# Side-chain requirements for a minibinder against a MerR-type domain

The target is an HTH MerR-type domain-containing protein from Chloroflexota, and its sequence here may represent a single domain.

Target sequence: MFISELAKKTGLTVHTIRFYEEEGLLDQRHIRRGTNNYRYYSEEAVERLKLIKQAQATGFTIAELKELAEAYDAGKLSKEQQVVSLRRKVEAIGRHIAELELLQTTLLNKLAQLVQKEVVSARQDDNTD

Starting binder, a 63-residue minibinder: PTKYERFKAGLKEVVGDMPEEDFKKYYEIFKEKVSEFKELDPDLDEEDIEDMALEAVVEIVEQ

The predicted pose of the binder on its target:
């Protein structure tokens, strides 16, 4: 199939599919060039891209996706290994959420101080005029 | 190879042989599709646009 049909079947943009291809998430099982150098994609490409889309939506990085794809292709991605990988990802996301919450609190405190300082200065400037 | 010769080889590979005058007719449609896709998405590279344009012509031929 051509890239536009692949995009429709996966719900991805042409830009996103090309990005994954350039990152090495698709290989010769998924992409074939004809003698005329036009690109053709297999049904395996549809399945691979749907998996990549799901995993990336849950916060897997491209590097992590490459590792999972390699393990899956080698037949070494057991259900137990998938559970371990998902638990580690959930824990990593939890740590990032905690870090972002702390940053948000810091920024909200700074914003409140600036707003309070602005209000006080405006009233004092009016009185000293 | 010329852009026409590359297009002709690509269309022939997918839908089969046809009279040269028909290849030239479809090539005019292919060029129109290239221009349309460039306007819709100017950040796509030329190979991607040409793949999409060939796909559009194949759909027309198979209709």
């Amino acid at each position: 199939m051509f890239i536009s049909e692949l995009a429709k079947k996966t719900g991805l943009t042409v830009h996103t599919i090309r990005f994954y291809e350039e990152e090495g998430l698709l290989d010769q099982r998924h992409i074939r060039r004809g003698t005329n150098n036009y690109r053709y994609y297999s049904e395996e490409a549809v399945e691979r891209l749907k998996l990549i889309k799901q995993a990336q939506a849950t916060g897997f990085t491209i590097a992590e996706l490459k590792e999972l794809a390699e393990a899956y292709d080698a037949g070494k991605l057991s259900k137990e290994q998938q559970v371990v990988s998902l638990r580690r990802k959930v824990e990593a996301i939890g740590r990032h959420i905690a870090e972002l919450e702390l940053l948000q609190t810091t920024l909200l405190n700074k914003l409140a101080q600036l707003v309070q300082k602005e209000v006080v200065s405006a009233r004092q400037d009016d009185n000293t005029d | 190879p010329t852009k026409y010769e590359r297009f002709k080889a690509g269309l022939k590979e997918v839908v089969g042989d046809m009279p040269e005058e028909d290849f030239k007719k479809y090539y005019e449609i292919f060029k129109e599709k290239v221009s349309e896709f460039k306007e819709l998405d100017p950040d796509l590279d030329e190979e991607d646009i040409e793949d999409m344009a060939l796909e559009a012509v194949v759909e027309i031929v198979e209709q």

The site on the target combines helical residues (Ile3, Ser4, Glu5, Val14, His15, Arg18, Glu22), strand residues (Gly34, Thr35, Tyr38, Arg39, Tyr40) and the loop residues Phe2 and Asn36. The binder meets it mainly through its first and third helices and the loop preceding the third. All structures and binding outcomes below are computational estimates, and none has been measured. Each variant carries one or two swaps in the best design so far and is compared with that design.

## 1. M52E and L54E

Between the starting design and the M52E/L54E variant, the better predicted binder is by far the starting design. On the binder's third helix, Met52 rests against target Val14, and Leu54 against target Phe2 and Tyr38. The variant cannot be placed reliably, plausibly because charged carboxylates suit these nonpolar surfaces poorly, although the two swaps cannot be separated.

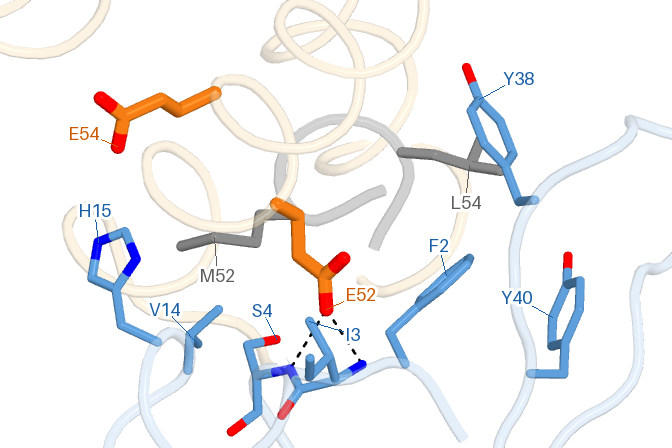
M52E and L54E near target Phe2, Val14 and Tyr38, with old side chains gray, new ones orange and target residues blue. Each close-up shows one of several predicted models, with close polar atoms joined by dashes; a bond that most other predictions lack is treated as absent in the text.

## 2. R6Y

With R6Y, the binder is predicted to bind worse. Arg6, on its first helix, hydrogen bonds to the backbone of target Asn36 and lies against target Tyr38. No dependable pose emerges with tyrosine, whose rigid ring may fit this space less readily than a flexible chain.

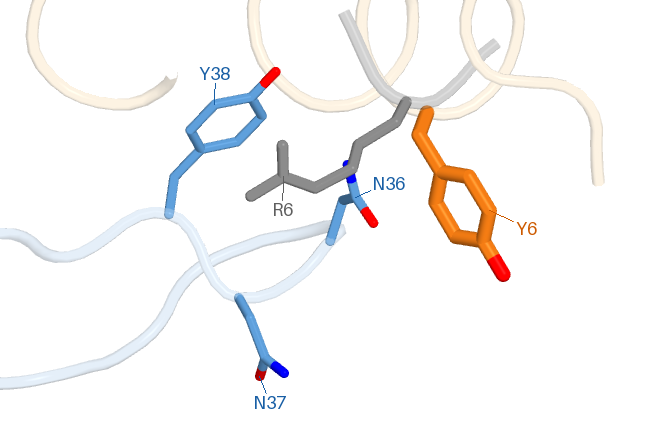
R6Y beside target Asn36, Asn37 and Tyr38.

## 3. E47V

Our calculations indicate that E47V disfavors complex formation. Glu47, on the binder's third helix, forms a salt bridge with target Arg33, and the variant's position on the target is uncertain. Valine offers no polar group to the nearby arginines and is a weaker helix former, either of which could contribute.

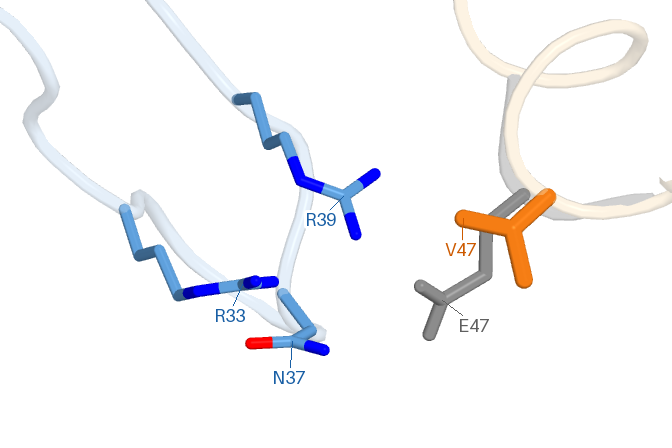
E47V near target Arg33, Asn37 and Arg39.

## 4. R6F

The R6F variant shows poorer predicted binding. Phenylalanine cannot reproduce the hydrogen bond from binder Arg6 to target Asn36, and the complex is again poorly defined. Since both aromatic swaps fare worse, the ring is a likelier problem than tyrosine's hydroxyl.

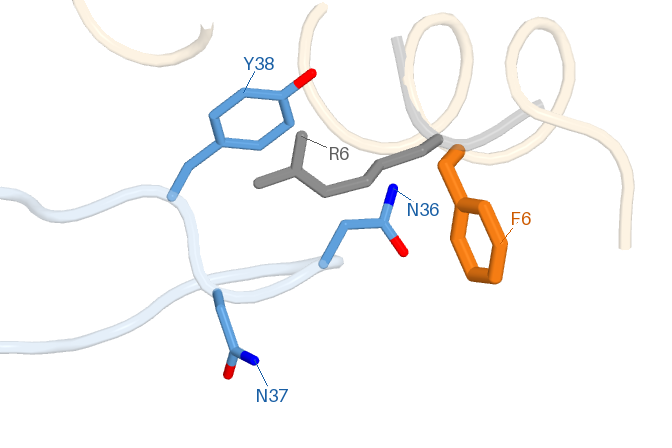
R6F beside target Asn36, Asn37 and Tyr38.

## 5. R6G and E55H

Of the starting design and the R6G/E55H variant, the variant is expected to bind better, and both swaps are carried forward. Binder Gly6 only grazes target Asn36 and Tyr38, so the arginine's hydrogen bond is dispensable here. On the third helix, Glu55 hydrogen bonds to the side chain of target Ser4 and the backbone of Ser4 and Glu5, but sits close to Glu5's negative charge. His55 gives up the backbone bonds, keeps a bond to Ser4 and lies against target Phe2 and Glu5. Relief of charge repulsion may help, though neither swap is tested alone.

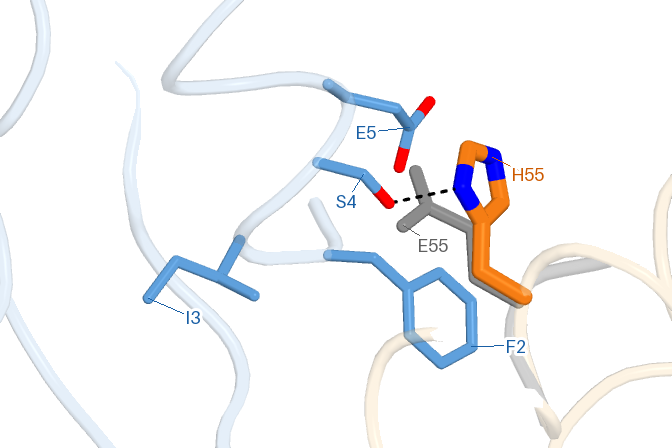
E55H among target Phe2, Ile3, Ser4 and Glu5.

## 6. D45F and H55F

As for D45F with H55F, the binder ends up with much weaker predicted binding. Asp45, in its loop, lies near the like-charged target Glu22, while His55 hydrogen bonds to target Ser4. The swaps remove both the possible repulsion and the hydrogen bond, and no reliable complex results. Any benefit at position 45 is hidden in the pair.

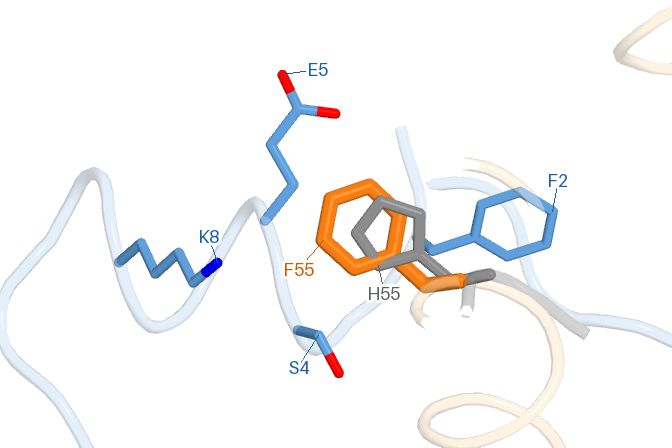
H55F near target Phe2, Ser4, Glu5 and Lys8.

## 7. G10Q

The calculations suggest that G10Q strongly disfavors association. Gly10, on the binder's first helix, makes only glancing contact with target Thr35, Tyr38 and Tyr40. With glutamine there is no credible pose, so the absence of a side chain may be what lets this helix approach the target's strands.

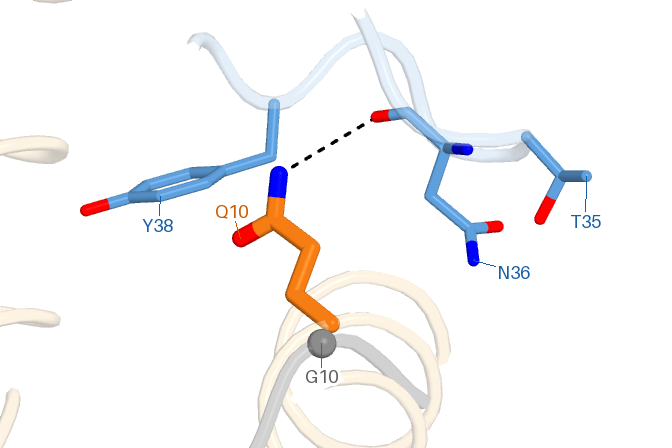
G10Q facing target Thr35, Asn36 and Tyr38.

## 8. F30I and L44V

The F30I/L44V variant shows far poorer modelled binding. Phe30, on the binder's second helix, just reaches target Tyr38, while Leu44, in the loop, nestles against target Val14 and His15. The variant's placement is unresolved. Valine may be too short for that patch, but isoleucine could also disturb the binder's own packing.

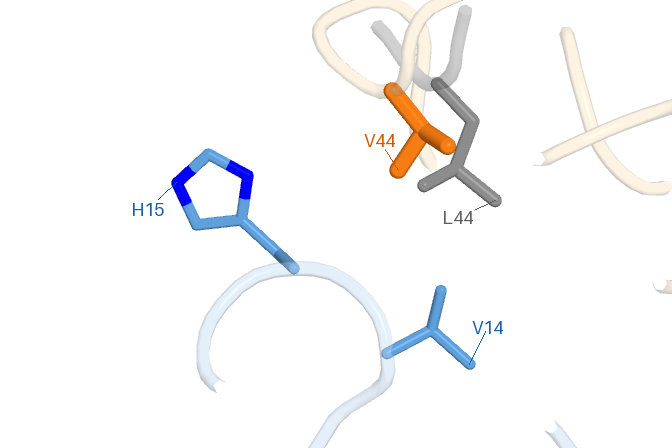
L44V beside target Val14 and His15.

## 9. F30M

Comparing the best design so far with the F30M variant, the prediction favors the variant, and Met30 is retained. Like phenylalanine, the binder's methionine only brushes target Tyr38, so the contacts do not explain the gain. Its flexible chain might settle more comfortably within the binder.

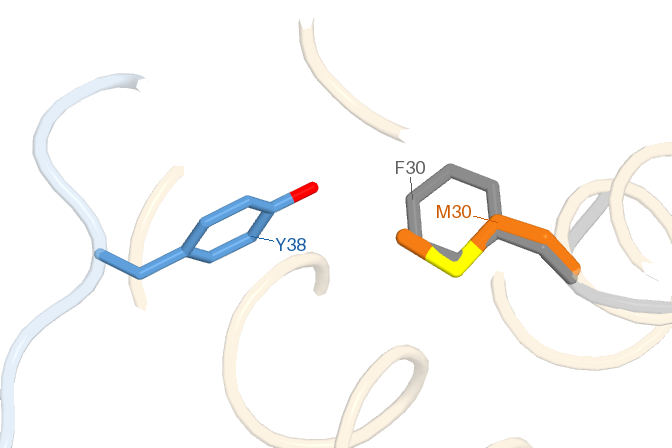
F30M near target Tyr38.

## 10. A9N and D51I

With A9N and D51I, the binder is expected to bind much worse. Ala9, on its first helix, lies against target Thr35. Asp51, on its third, forms a salt bridge with target Arg39 and a hydrogen bond to that residue's backbone. Isoleucine can supply neither, which may explain the lack of a trustworthy pose, although the larger Asn9 could share responsibility.

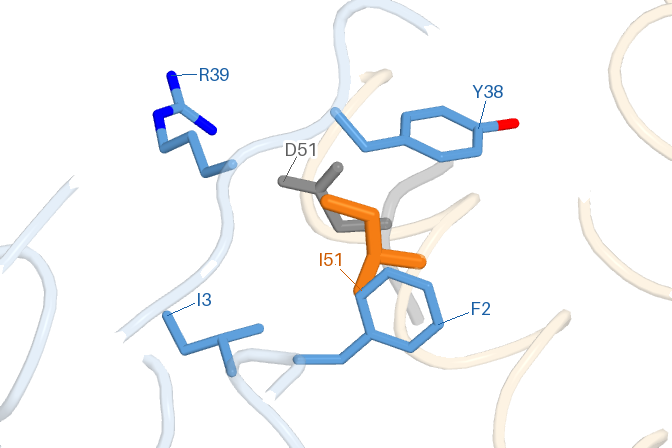
D51I among target Phe2, Ile3, Tyr38 and Arg39.

## 11. M30I and E47D

Our calculations indicate that M30I with E47D weighs heavily against complex formation. Binder Glu47 at this stage forms salt bridges with target Arg33 and Arg39, whereas the shorter aspartate scarcely reaches Arg39. Ile30 loses methionine's faint contact with target Tyr38, and binder Ala9 leaves target Thr35. Preserving the charge does not preserve the bridges, though either swap may drive the outcome.

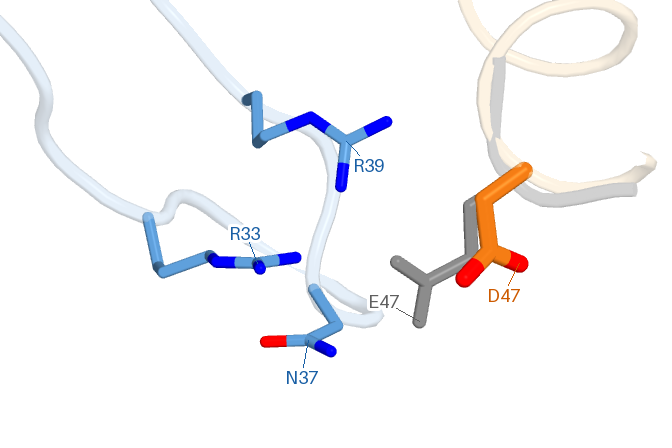
E47D near target Arg33, Asn37 and Arg39.

## 12. E13L and D43R

The E13L/D43R variant shows much poorer predicted binding. Glu13, on the binder's first helix, lies along target Gly34 and Thr35 and hydrogen bonds to Thr35 and Tyr40. Asp43, in the loop, is only marginally in contact with target His15. The variant has no well-defined pose. Leucine's inability to hydrogen bond is a likely cause, but the charge reversal may also matter.

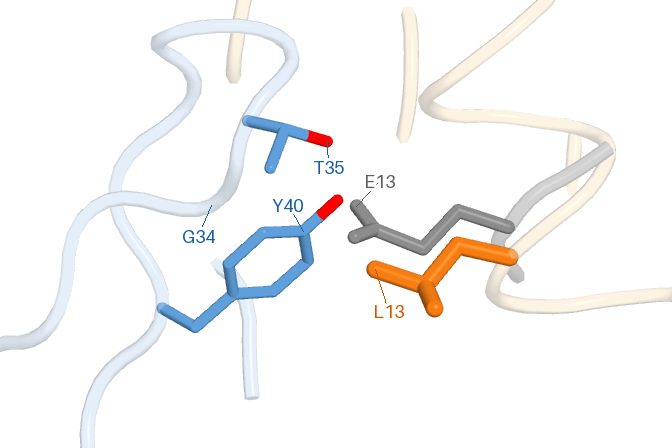
E13L beside target Gly34, Thr35 and Tyr40.

## 13. D51V and H55T

Of the best design so far and the D51V/H55T variant, the former is by far the better predicted binder. Valine removes binder Asp51's polar grip on target Arg39, and threonine offers less surface than His55 to target Phe2 and Glu5. No convincing complex is obtained. Both new residues are also β-branched, which may weaken the third helix.

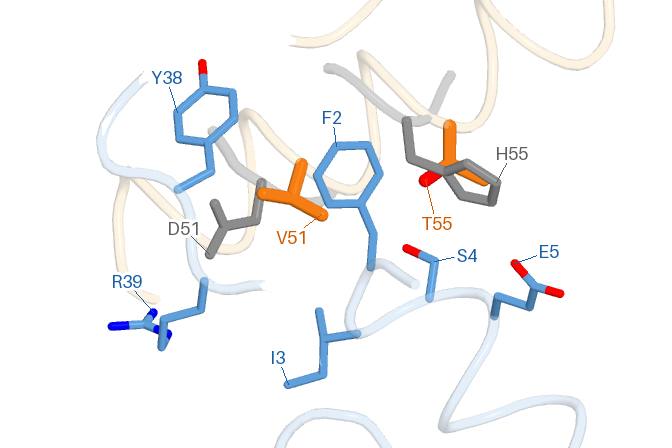
D51V and H55T near target Phe2, Ser4, Glu5 and Arg39.

## 14. H55F

As for H55F alone, the binder ends up binding far worse in the model, with no settled pose. This swap therefore suffices for a large loss without D45F. Phenylalanine remains aromatic, but the compact, polar ring of binder His55 probably suits target Ser4 and Glu5 better.

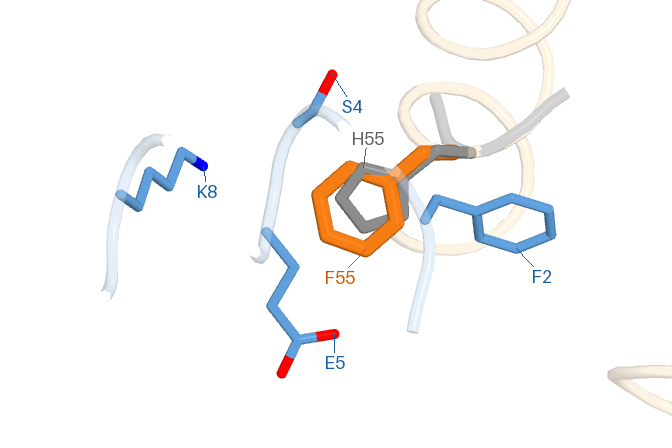
H55F alongside target Phe2, Ser4, Glu5 and Lys8.

## 15. D43V

By our calculations, D43V disfavors complex formation. Aspartate and valine at this binder loop position both merely skim target His15. However, nearby binder Asp41 loses its hydrogen bond and packing with His15, suggesting that Asp43 acts indirectly by shaping the loop.

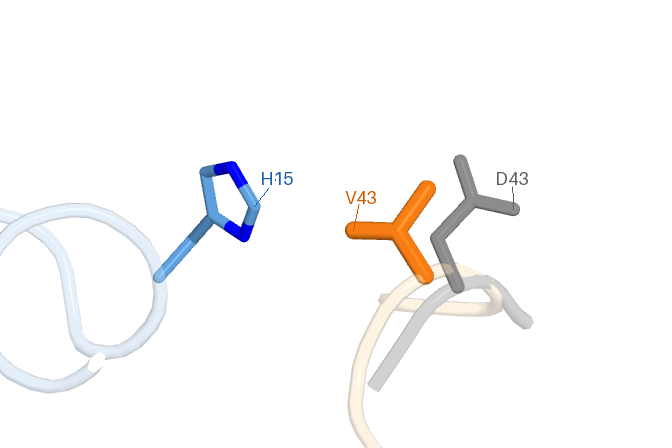
D43V near target His15.

## 16. L44K and E47D

The L44K/E47D variant shows far weaker computed binding, and its docking is uncertain. Lysine brings a charge to the spot where binder Leu44 covers target Val14 and His15. Aspartate again shortens the side chain that bridges to target Arg33 and Arg39. Both are plausible costs, and their shares are unknown.

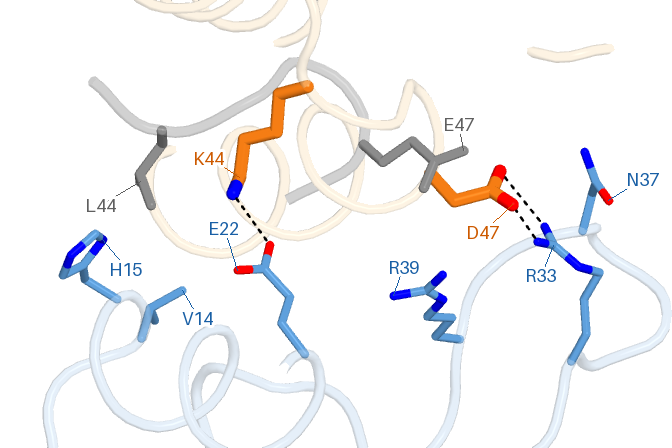
L44K and E47D near target Val14, His15, Arg33 and Arg39.

## 17. G6K and E47R

Between the best design so far and the G6K/E47R variant, the prediction strongly favors the former. Binder Lys6 restores close contact with target Asn36 and Tyr38. Arg47, however, loses the salt bridges and only grazes target Asn37 and Arg39, while binder Asp51 loses its hydrogen bond to the Arg39 backbone. Repulsion among arginines is a reasonable explanation, though Lys6 cannot be excluded.

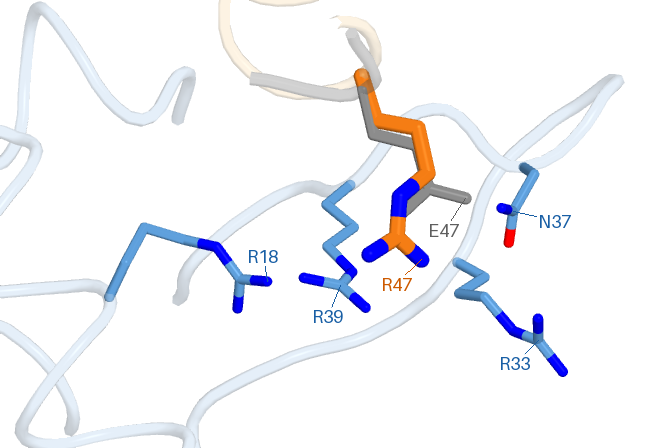
E47R among target Arg18, Arg33, Asn37 and Arg39.

## 18. E47S and D48A

With E47S and D48A, the binder is predicted to bind better, and both swaps are kept. Ser47 trades glutamate's salt bridges for a hydrogen bond to target Arg39. Its neighbor on the third helix, Ala48, still touches target Arg18 but gives up aspartate's contact with target Val14 and its bridges to Arg18 and Arg39. Elsewhere, binder His55 exchanges its hydrogen bond to target Ser4 for packing, and binder Ala9 leaves target Thr35.

These salt bridges are thus not essential in the model. Smaller side chains may ease crowding, and alanine favors a helix, but the gain belongs to the pair.

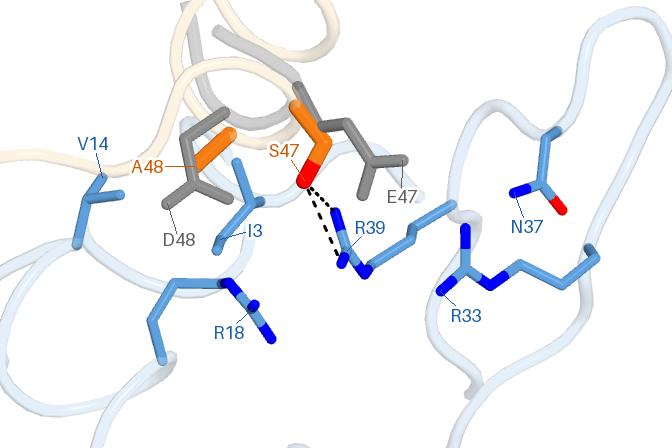
E47S and D48A near target Val14, Arg18, Arg33 and Arg39.

## 19. H55Y and V58W

Our calculations indicate that H55Y with V58W strongly disfavors complex formation. Binder Tyr55 contacts target Phe2, Ser4 and Glu5 as histidine does, and Trp58, further along the third helix, meets Phe2 as valine does. Binder Asp51, however, loses its packing against target Arg39. The larger rings may displace the helix, though the contacts explain little of so large a loss.

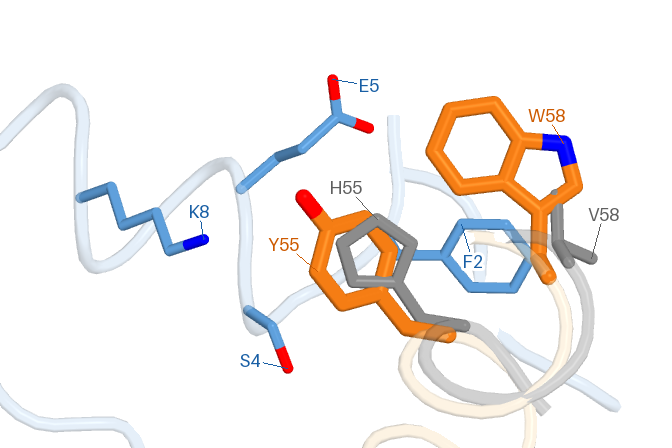
H55Y and V58W near target Phe2, Ser4, Glu5 and Lys8.

## What the target asks of a binder

The best design overall is variant 18, which carries R6G, F30M, E47S, D48A and E55H. It is predicted to bind far better than the starting design, and its interface is modelled with confidence.

Final sequence: PTKYEGFKAGLKEVVGDMPEEDFKKYYEIMKEKVSEFKELDPDLDESAIEDMALHAVVEIVEQ

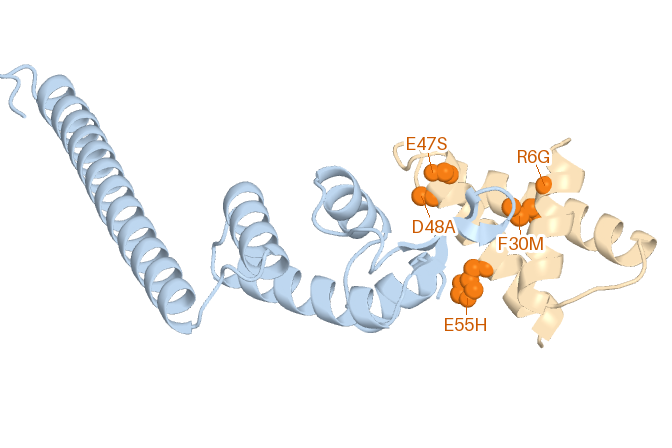
The final complex, with the target pale blue, the binder pale orange and side chains that differ from the start as orange spheres.

The predictions favor nonpolar side chains over the target's hydrophobic patches. Binder Val14 meets target Phe2 and Tyr40, Leu54 meets Phe2 and Tyr38, and Val58 also touches Phe2. Binder Leu44 and Met52 cover target Val14, with Leu44 extending to His15.

The favored polar contacts come from binder Glu13 to target Thr35, Asp51 and Ser47 to target Arg39, and Asp45 to target Arg18. Histidine suits binder position 55, beside target Ser4 and Glu5. The preferred design also has glycine at 6 and 10, methionine at 30, aspartate at 43 and alanine at 48.

Single swaps argue against aromatic rings at binder position 6, glutamine at 10, valine at 43 or 47, and phenylalanine at 55. Paired swaps argue more tentatively against charges at 44, 52 and 54, nonpolar residues at 13 and 51, isoleucine at 30, aspartate or arginine at 47, and larger rings at 55 and 58. Overall, the predictions favor a close fit with a few well-placed polar groups over added bulk or as many salt bridges as possible.